# An antibody Fv against a bacterial DUF951 domain-containing protein

The starting design is an antibody Fv whose heavy chain (HC) and light chain (LC) loops sit across the strands and adjoining loops of a bacterial DUF951 domain-containing protein. All structures and binding effects here are predictions, not laboratory measurements.

Target: MIEISAPIYLGDVVEMRKPHPCGGKQWEVVRVGADIGLVCLTCGRRVLLPRRNFARGVKKFIRRGTPPPAEQQIF

Starting design: VH: QVQLQESGPGLVKPSQTLSLTCSFSGFSNSVILLYAGWIRQPSGKGLEWLAHILGGGYAFYNPSLKSRLTISKDTSKNQVSLKITSVTAADTAVYFCARLDPDGTSFYSWGQGTLVTVSS VL: DIQMTQSTSSLSASVGDRVTITCRASQSVSNELNWYQQKPGKAVKLLIYWASSLQSGVPSRFSGSGSGTDYTLTISSLQQEDFATYFCQQGYNVPLTFGQGTKLEIK

Folding the sequences together gives this model.
């Protein structure tokens, strides 16, 4: 698990502890806010998780995305 | 306003590889997660999704063509490319590139399309 | 795979008419349903996303509704520039799929 306040960026690829029902474990972050939007890299299904649930469920970061420009960090 | 322009060969012989490039211009900043896809339309027919690529580089392919398709991007050039191997007359179509919103999986900005004819 | 069916391939109407175009999915797409307009010689245009959200720059006479498997695009007062082909597309699962299209023609 990671801390709730840990930086999360668009384009992050994570392995989640619980696989998606399709069997996939890897996800790309496509929305960052109070909720985290994820796309399953196996089936393409999108899921929206509260940040707390995302942080609890992350096993590891596979690849880090690009932080937004400082002037566009309004989360 | 971001502009999309497809470029391709126009005419391709059967069994060859079709290569298409989508160029994006008019971005207002240098930090870009480029989400894009390719859709084709045979003459007088509907739209067929071929592939799309996520900001992190992972790609999804139409399973009816997936062994023949490769989508890639070059973010330094603001380009997304598609290759289709072993083409036949069934691959004759107008090919569109489009920007993808991954939050809802919609194609919100399209190029004008480029016609590719597969003929001997 | 999710099949998208537009049961009407061609529809005739007059300027000023209210027009509805329907789209049915073979399984629920949970409002991840988009509508597009295509005119000859023009780029394809997104009209509606998330079943009912109007894309920026699209006239308010366009609206979307529906849920589950059944979705509708409505044009409340048809204008000359609205004669085009309309496609639905589901964004719920890959492979992404489009309806066959509904051509809206001058009566």
């Amino acid at each position: 698990m990671i801390e709730i306040s840990a930086p999360i960026y668009l384009g992050d690829v994570v392995e989640m502890r619980k696989p998606h029902p399709c069997g996939g474990k890897q996800w790309e972050v496509v929305r960052v806010g109070a909720d985290i939007g994820l796309v399953c890299l196996t089936c393409g299904r999108r899921v929206l998780l509260p940040r707390r649930n995302f942080a609890r469920g992350v096993k590891k970061f596979i690849r880090r995305g690009t932080p937004p420009p400082a002037e566009q960090q309004i989360f | 306003q971001v502009q999309l322009q497809e470029s391709g060969p126009g005419l391709v012989k059967p069994s060859q590889t079709l290569s298409l490039t989508c160029s994006f211009s008019g971005f207002s900043n240098s930090v870009i997660l480029l989400y894009a896809g390719w859709i084709r339309q045979p003459s007088g027919k509907g739209l067929e999704w071929l592939a799309h690529i996520l900001g992190g580089g992972y790609a999804f392919y139409n399973p009816s063509l997936k062994s023949r398709l490769t989508i890639s991007k070059d973010t330094s050039k603001n380009q997304v490319s598609l290759k289709i191997t072993s083409v036949t007359a069934a691959d004759t179509a107008v090919y569109f590139c489009a920007r993808l919103d991954p939050d809802g999986t919609s194609f919100y900005s399209w190029g004008q399309g480029t016609l590719v004819t597969v003929s001997s | 795979d999710i099949q998208m069916t537009q049961s009407t391939s061609s529809l005739s109407a007059s300027v000023g008419d209210r027009v509805t175009i329907t789209c049915r999915a073979s399984q629920s797409v949970s409002n991840e349903l988009n509508w597009y307009q295509q005119k000859p010689g023009k780029a394809v245009k997104l009209l509606i996303y998330w079943a009912s959200s109007l894309q920026s720059g699209v006239p308010s006479r366009f609206s979307g509704s529906g849920s589950g498997t059944d979705y509708t695009l409505t044009i409340s007062s048809l204008q000359q520039e609205d004669f085009a082909t309309y496609f639905c597309q589901q964004g719920y699962n890959v492979p992404l799929t489009f309806g066959q299209g509904t051509k809206l023609e001058i009566k």

Numbering runs sequentially along each chain. Binder residues carry HC or LC, and unprefixed residues belong to the target.

HC Tyr35 and the backbones of HC Gly55 and HC Gly56 hydrogen-bond to Glu28, while HC Tyr58 and HC Phe60 rest against Leu41. HC Asp103 and LC Glu32 form salt bridges with Arg46, and CDR-L3 meets Arg45. Each variant is made from, and compared with, the best design so far, called the parent.

## CDR-H1, CDR-H2 and the Leu10 loop

Will HC p.Val31His/p.Leu33Lys let the modelled binder engage the target more strongly? HC Val31 has no consistent contact, and HC Leu33 leans on Leu10.

Result: No, less strongly, by prediction. The variant cannot be placed reliably. Lysine may suit the nonpolar Leu10 poorly, but either swap could be responsible.

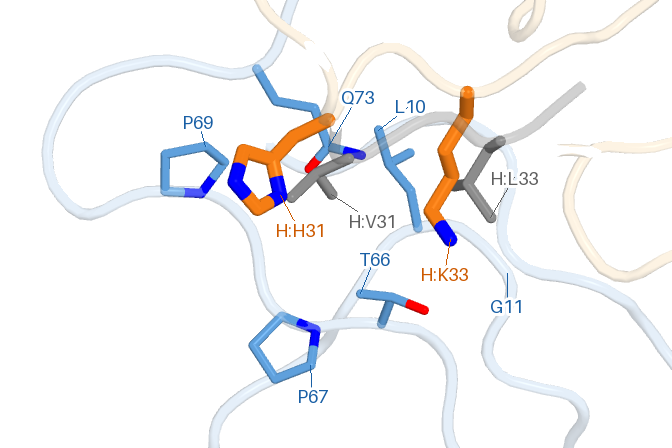
HC p.Val31His/p.Leu33Lys near Leu10, Gly11 and Thr66, with old side chains gray, new ones orange and target residues blue. Dashes in these pictures mark polar contacts in a single prediction; the description keeps to bonds found in a majority of the models.

How does HC p.Leu33Ala rate as a modification? This swap alone shortens the side chain touching Leu10.

Result: Harmful, most likely, to predicted binding. No dependable pose emerges, suggesting that the leucine's hydrophobic contact helps seat CDR-H1.

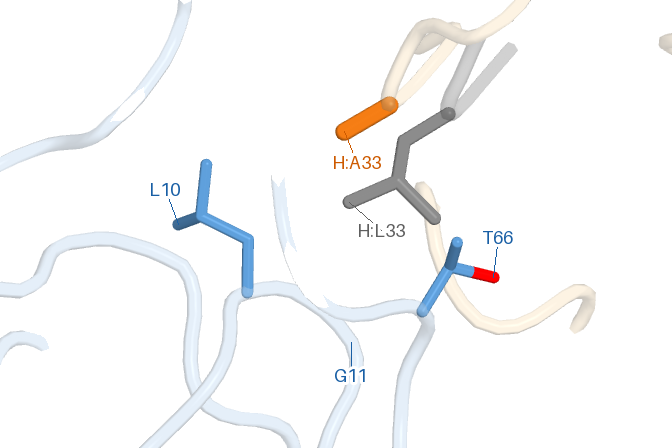
HC p.Leu33Ala beside Leu10, Gly11 and Thr66.

Does HC p.Gly56Gln/p.Asp101Asn improve predicted recognition? HC Gly56 bonds to Glu28 and Arg63 through its backbone, while HC Asp101 in CDR-H3 has no regular partner.

Result: Yes, predicted recognition improves greatly, and this variant becomes the parent. HC Gln56 keeps the backbone bond to Glu28, hydrogen-bonds to the backbones of Gly11 and Arg64, and lies against Val13, Glu28 and Arg63. Elsewhere, HC Phe60 reaches Cys43 and HC Asp103 gains a salt bridge with Arg31. Glutamine's reach and neutral amide offer a likely explanation, though HC Asn101, still without a partner, could contribute indirectly.

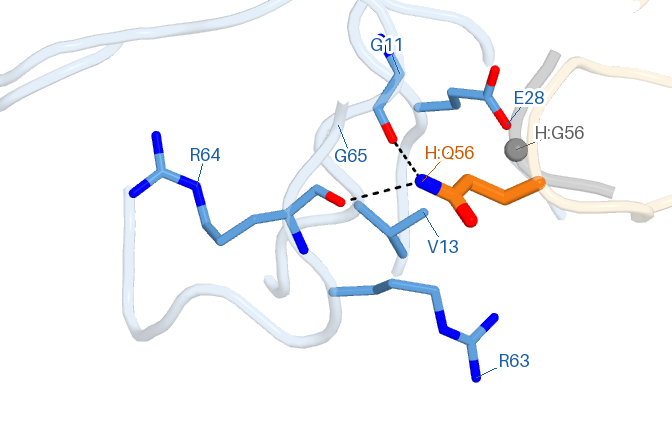
HC p.Gly56Gln among Gly11, Val13, Glu28, Arg63 and Arg64.

Is HC p.Val31Ile a good or bad idea? HC Val31 in CDR-H1 makes no lasting contact.

Result: Neither, really. Predicted binding holds steady, and the parent stays. The isoleucine also finds no partner, which may explain the tie. At Arg45, a salt bridge from LC Glu32 appears as hydrogen bonds from LC Tyr92 and LC Asn93 disappear.

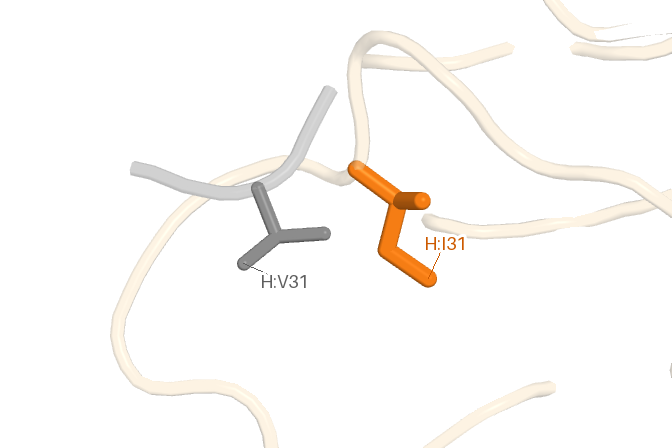
HC p.Val31Ile, with the parent laid onto the variant's pose and no target residue near enough to draw.

Will HC p.Leu33Ala/p.Gln56Glu strengthen modelled engagement? HC Leu33 touches Leu10 and Gly11, and HC Gln56 bonds to Glu28 and the Gly11 and Arg64 backbones.

Result: No, predicted engagement is far weaker. The pose is uncertain. Alanine already hurts on its own, and glutamate plausibly adds to the damage by removing a hydrogen-bond donor and placing negative charge beside Glu28.

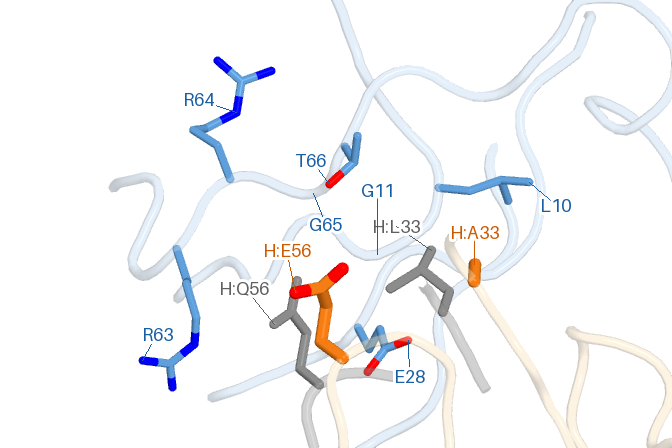
HC p.Leu33Ala/p.Gln56Glu near Leu10, Gly11, Glu28 and Arg64.

## The stretch from Leu41 to Arg46

How does HC p.Phe60Leu/p.Asp103Gly rate? HC Phe60 in CDR-H2 covers Leu41, Cys43 and Gly44, while HC Asp103 in CDR-H3 pairs with Arg31 and Arg46.

Result: Very harmful to predicted binding. HC Leu60 reaches only Gly44. HC Gly103 makes backbone hydrogen bonds to Val30 and Arg46 but cannot form salt bridges. HC Gln56 also loses Glu28, and LC Trp50 loses Arg46. The missing ring and charge probably outweigh the new contacts, in unknown shares.

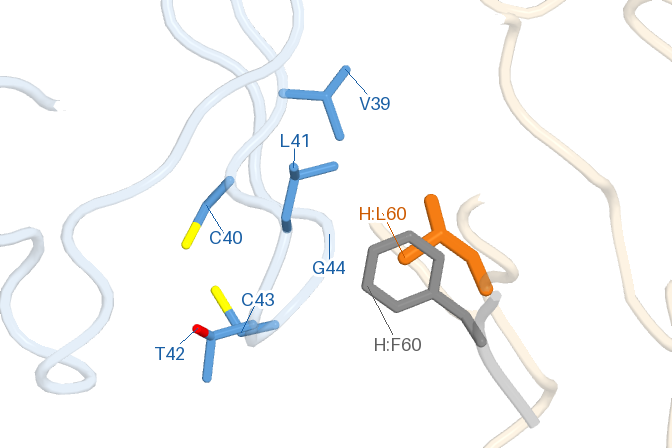
HC p.Phe60Leu beside Leu41, Cys43 and Gly44.

Does HC p.Phe60Ser/LC p.Asn93Asp confer better predicted recognition? The HC Phe60 ring lies on Leu41, Cys43 and Gly44, and LC Asn93 hydrogen-bonds to Arg45.

Result: No, predicted recognition worsens sharply. The binder finds no convincing placement. Aspartate could in principle pair with Arg45, so the small, polar serine is the likelier culprit, though neither swap is tested alone.

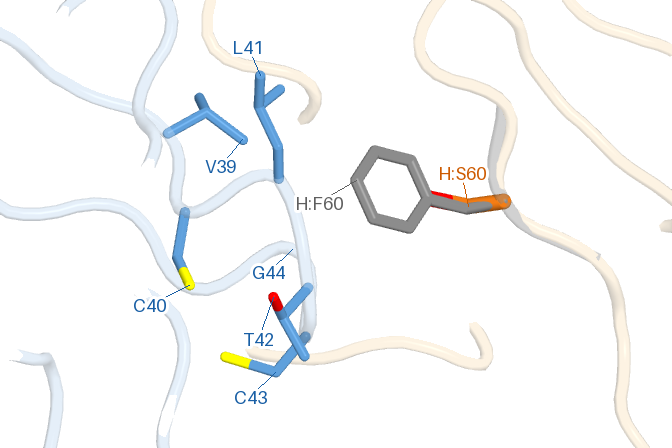
HC p.Phe60Ser near Leu41, Cys43 and Gly44, with the variant laid onto the parent's pose.

HC p.Ser30Pro/LC p.Val94Met: good idea or bad? HC Ser30 in CDR-H1 grazes Thr66 and Pro69, and LC Val94 in CDR-L3 just reaches Cys43.

Result: Good idea. Predicted affinity rises, and both swaps pass into the parent. LC Met94 settles against Gly44, whose lack of a side chain may leave room for a long, flexible neighbour. HC Pro30 has no stable contact but might stiffen its loop. Either could supply the gain.

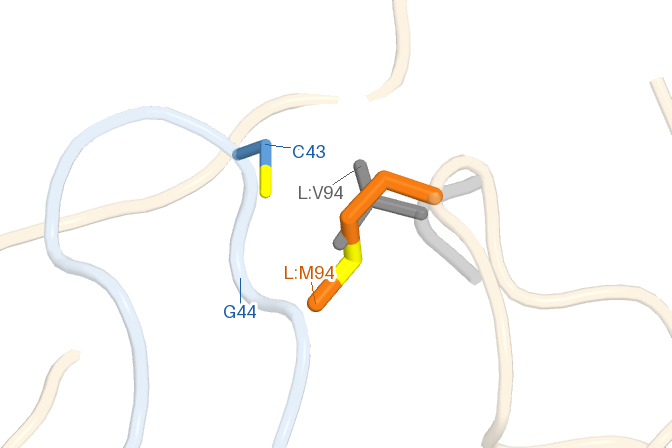
LC p.Val94Met beside Cys43 and Gly44.

## Around Glu28 and the arginines

Will HC p.Gln56Ser/LC p.Tyr92Asp make the modelled binder hold more strongly? HC Gln56 spans the site from Glu28 to Gly11 and Arg64. LC Tyr92 lies along Arg45 and hydrogen-bonds to it.

Result: No, it is expected to hold less strongly. HC Ser56 bonds to Glu28 but misses the glutamine's other partners. LC Asp92 gains a salt bridge with Arg45 while giving up the ring's packing. These polar contacts apparently do not repay the lost coverage.

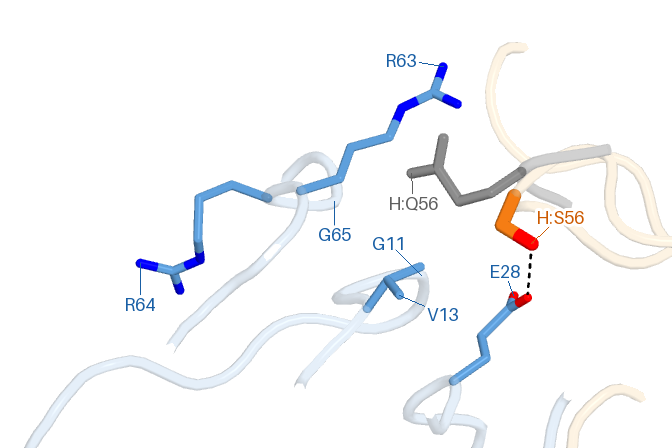
HC p.Gln56Ser among Gly11, Val13, Glu28, Arg63 and Arg64.

How does HC p.Leu33His/LC p.Glu32Asp rate? In this parent, HC Leu33 only brushes Leu10, Gly11 and Thr66, and LC Glu32 in CDR-L1 skims Arg45 and Arg46.

Result: Most likely harmful, by prediction. HC His33 bonds to the Leu10 and Thr66 backbones and presses on Gly11, while LC Asp32 keeps no steady partner. The contacts do not readily explain the drop.

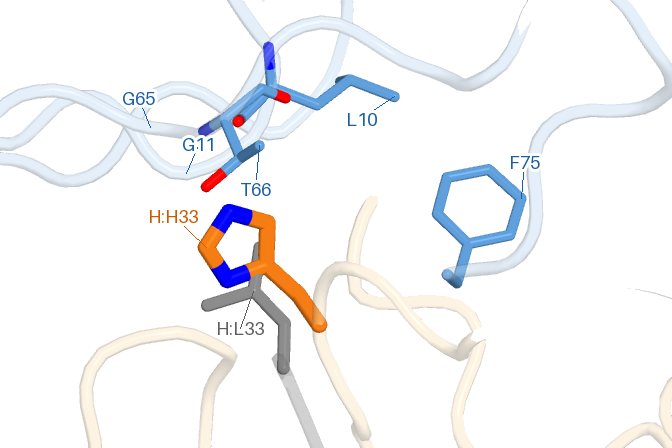
HC p.Leu33His near Leu10, Gly11 and Thr66.

Does HC p.Tyr35Phe/LC p.Glu32Ile improve computed recognition? HC Tyr35 in CDR-H1 hydrogen-bonds to Glu28, and LC Glu32 sits at the fringe of Arg45 and Arg46.

Result: No, computed recognition is much worse. No trustworthy pose is found. Phenylalanine lacks the hydroxyl that serves Glu28, and isoleucine removes a negative charge near the arginines, so both may matter.

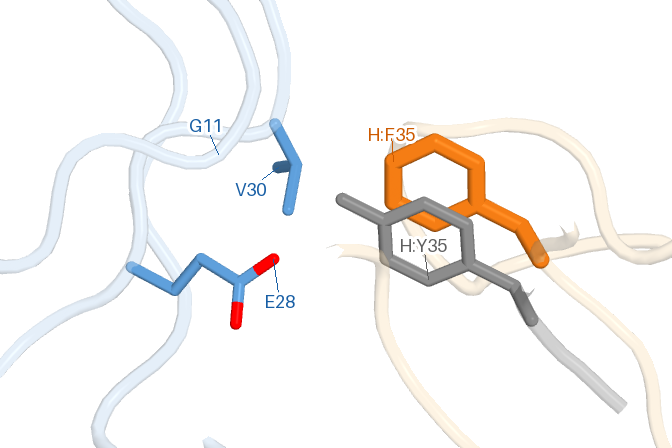
HC p.Tyr35Phe with Gly11, Glu28 and Val30.

Is HC p.Leu54Lys/p.Asp103Thr a good or bad idea? HC Leu54 in CDR-H2 rests against Glu28, and HC Asp103 bridges Arg31 and Arg46.

Result: Bad idea; predicted binding drops steeply. The placement is unresolved, so any lysine pairing with Glu28 is speculative. Threonine cannot keep the salt bridges, and lysine may fit poorly in the leucine's space.

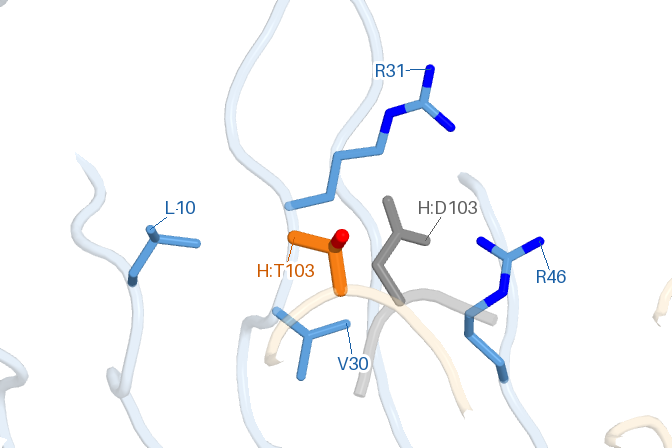
HC p.Asp103Thr near Val30, Arg31 and Arg46, with the variant laid onto the parent's pose.

Will HC p.Gly55Asn/p.Phe60Gln give stronger predicted engagement? The HC Gly55 backbone bonds to Glu28, and HC Phe60 covers Leu41, Cys43 and Gly44.

Result: No, far weaker engagement is predicted. The complex has no well-defined arrangement. Asparagine may distort a backbone shape that glycine allows, while glutamine would replace a broad nonpolar face with a polar tip.

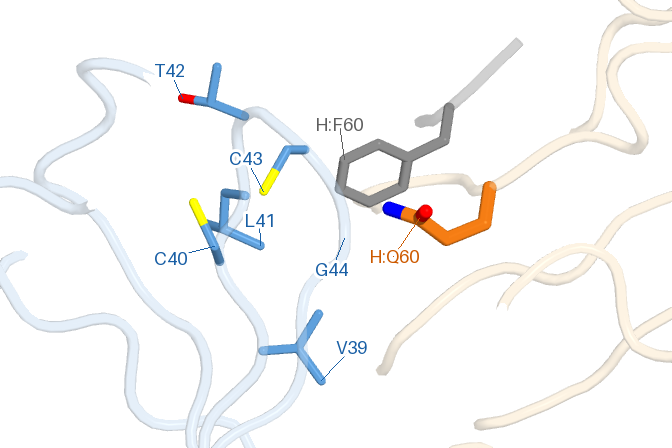
HC p.Phe60Gln beside Leu41, Cys43 and Gly44.

How does HC p.Leu54Phe/LC p.Glu32Asn rate? HC Leu54 contacts Glu28, and LC Glu32 lightly touches Arg45 and Arg46.

Result: Very harmful to expected binding. The pose is again doubtful. A rigid ring may crowd the bonds around Glu28, and losing the light chain's acid may add to the cost.

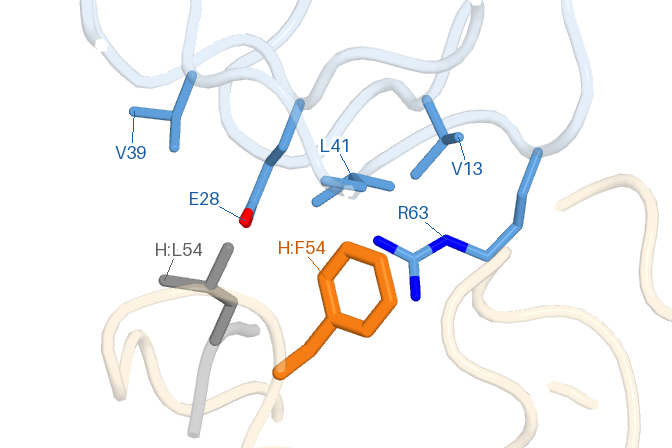
HC p.Leu54Phe among Val13, Glu28, Val39 and Leu41.

## Across the heavy-chain loops

Does HC p.Leu34Arg confer improved recognition in the model? HC Leu34 in CDR-H1 has no persistent contact with the target.

Result: No, modelled recognition worsens greatly. HC Arg34 only grazes Leu10, Gly11 and Thr66. HC Ile32 loses Thr66, while HC Leu54 and HC Phe60 gain Val39. These shifts hardly explain so large a fall; perhaps the leucine supports the loop's shape.

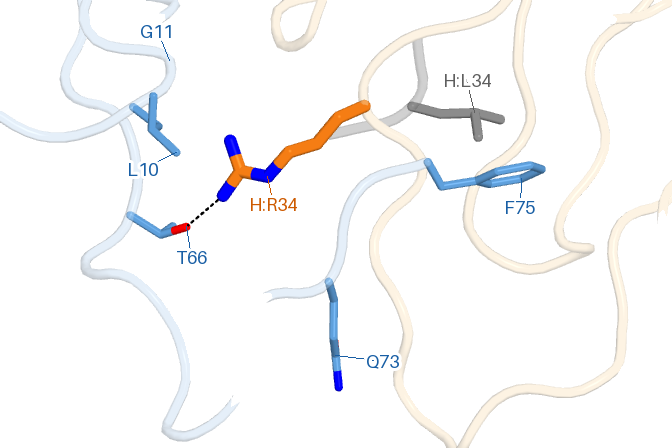
HC p.Leu34Arg near Leu10, Gly11 and Thr66.

HC p.Gln56Gly/LC p.Met94Val, restoring the starting residues: good idea or bad? HC Gln56 bonds to Gly11, Glu28 and Arg64, and LC Met94 lies on Gly44.

Result: Bad idea; predicted binding falls a long way. HC Gly56 offers only backbone bonds to Glu28 and Arg63, and LC Val94 scarcely reaches Cys43 and Gly44. HC Pro30 and HC Asn101 remain, so the removed pair appears to matter, although their separate shares are unknown.

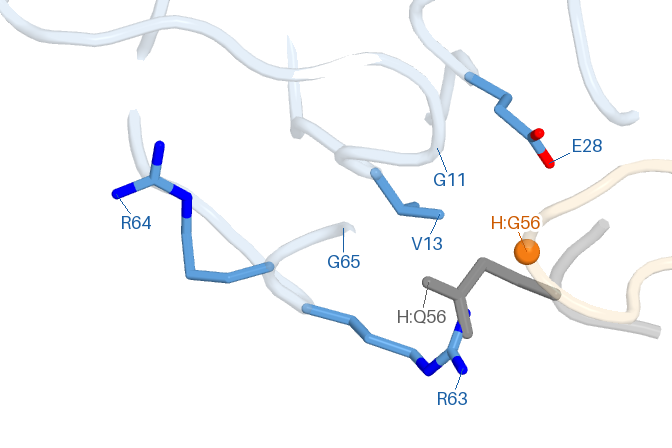
HC p.Gln56Gly among Gly11, Val13, Glu28, Arg63 and Arg64.

Will HC p.Tyr58Thr/p.Phe60Ile let the modelled binder engage more strongly? Both CDR-H2 rings touch Leu41, and HC Phe60 extends to Cys43 and Gly44.

Result: No, much less strongly, by prediction. HC Thr58 still meets Leu41, but HC Ile60 retains only Gly44. The smaller, branched side chains probably cover this surface too thinly, despite added contacts from HC Gln56 and HC Asp103.

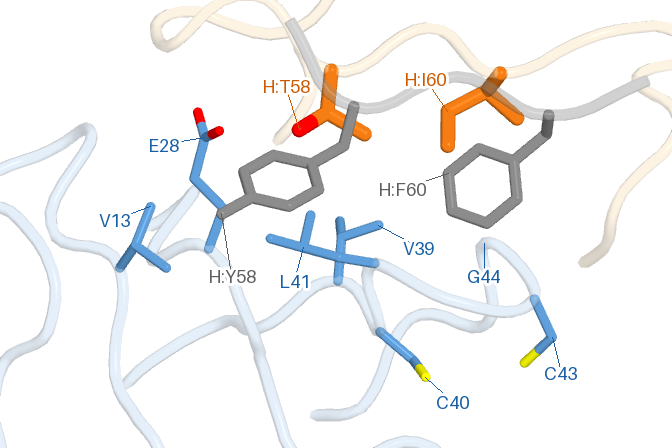
HC p.Tyr58Thr/p.Phe60Ile near Val39, Leu41, Cys43 and Gly44.

How does HC p.Gly104Thr rate? HC Gly104 in CDR-H3 makes only glancing contact with Arg46.

Result: Beneficial, most likely, to predicted binding, and the swap is kept. HC Thr104 itself has no consistent partner. However, neighbouring HC Asp103 gains a backbone hydrogen bond to Arg46, and HC Leu33 closes onto Leu10 and Gly11. Threonine may help indirectly by restricting a flexible loop.

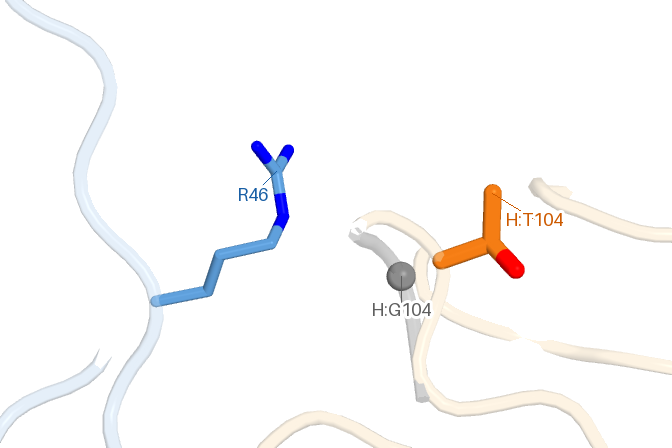
HC p.Gly104Thr beside Arg46.

## The whole interface

The best design combines HC p.Ser30Pro/p.Gly56Gln/p.Asp101Asn/p.Gly104Thr with LC p.Val94Met. It is predicted to bind far better than the start, with a confidently modelled interface.

Final design: VH: QVQLQESGPGLVKPSQTLSLTCSFSGFSNPVILLYAGWIRQPSGKGLEWLAHILGQGYAFYNPSLKSRLTISKDTSKNQVSLKITSVTAADTAVYFCARLNPDTTSFYSWGQGTLVTVSS VL: DIQMTQSTSSLSASVGDRVTITCRASQSVSNELNWYQQKPGKAVKLLIYWASSLQSGVPSRFSGSGSGTDYTLTISSLQQEDFATYFCQQGYNMPLTFGQGTKLEIK

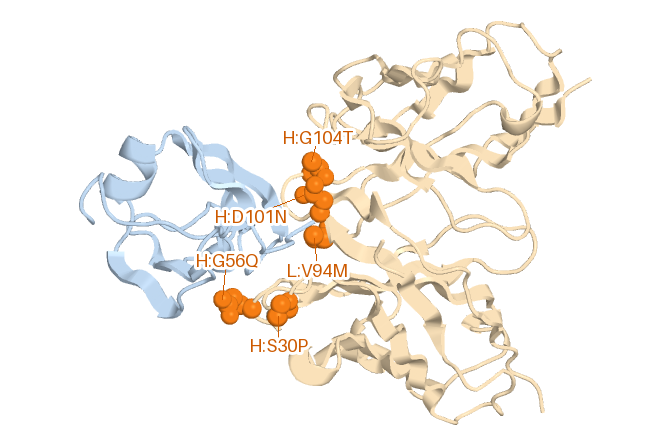
The final complex, with the target pale blue, the binder pale orange and side chains that differ from the start as orange spheres.

Around Glu28, the predictions favor hydrogen-bond donors and a close fit: the HC Tyr35 hydroxyl, the HC Gly55 backbone, leucine at HC 54, and a glutamine at HC 56 long enough to reach the Gly11 and Arg64 backbones. Over Leu41 to Gly44, they favor aromatic rings at HC 58 and HC 60, with methionine at LC 94. The arginines are best met by an acid at HC 103 for Arg31 and Arg46, and by LC Tyr92 and LC Asn93 for Arg45. Most of these preferences rest on paired swaps.

Single swaps support leucine at HC 33 and HC 34, and threonine over glycine at HC 104. The predictions argue against shrinking the aromatic cover, removing the acid at HC 103, adding charge at HC 34, HC 54 or HC 56, and assuming that a residue with little target contact is free to change.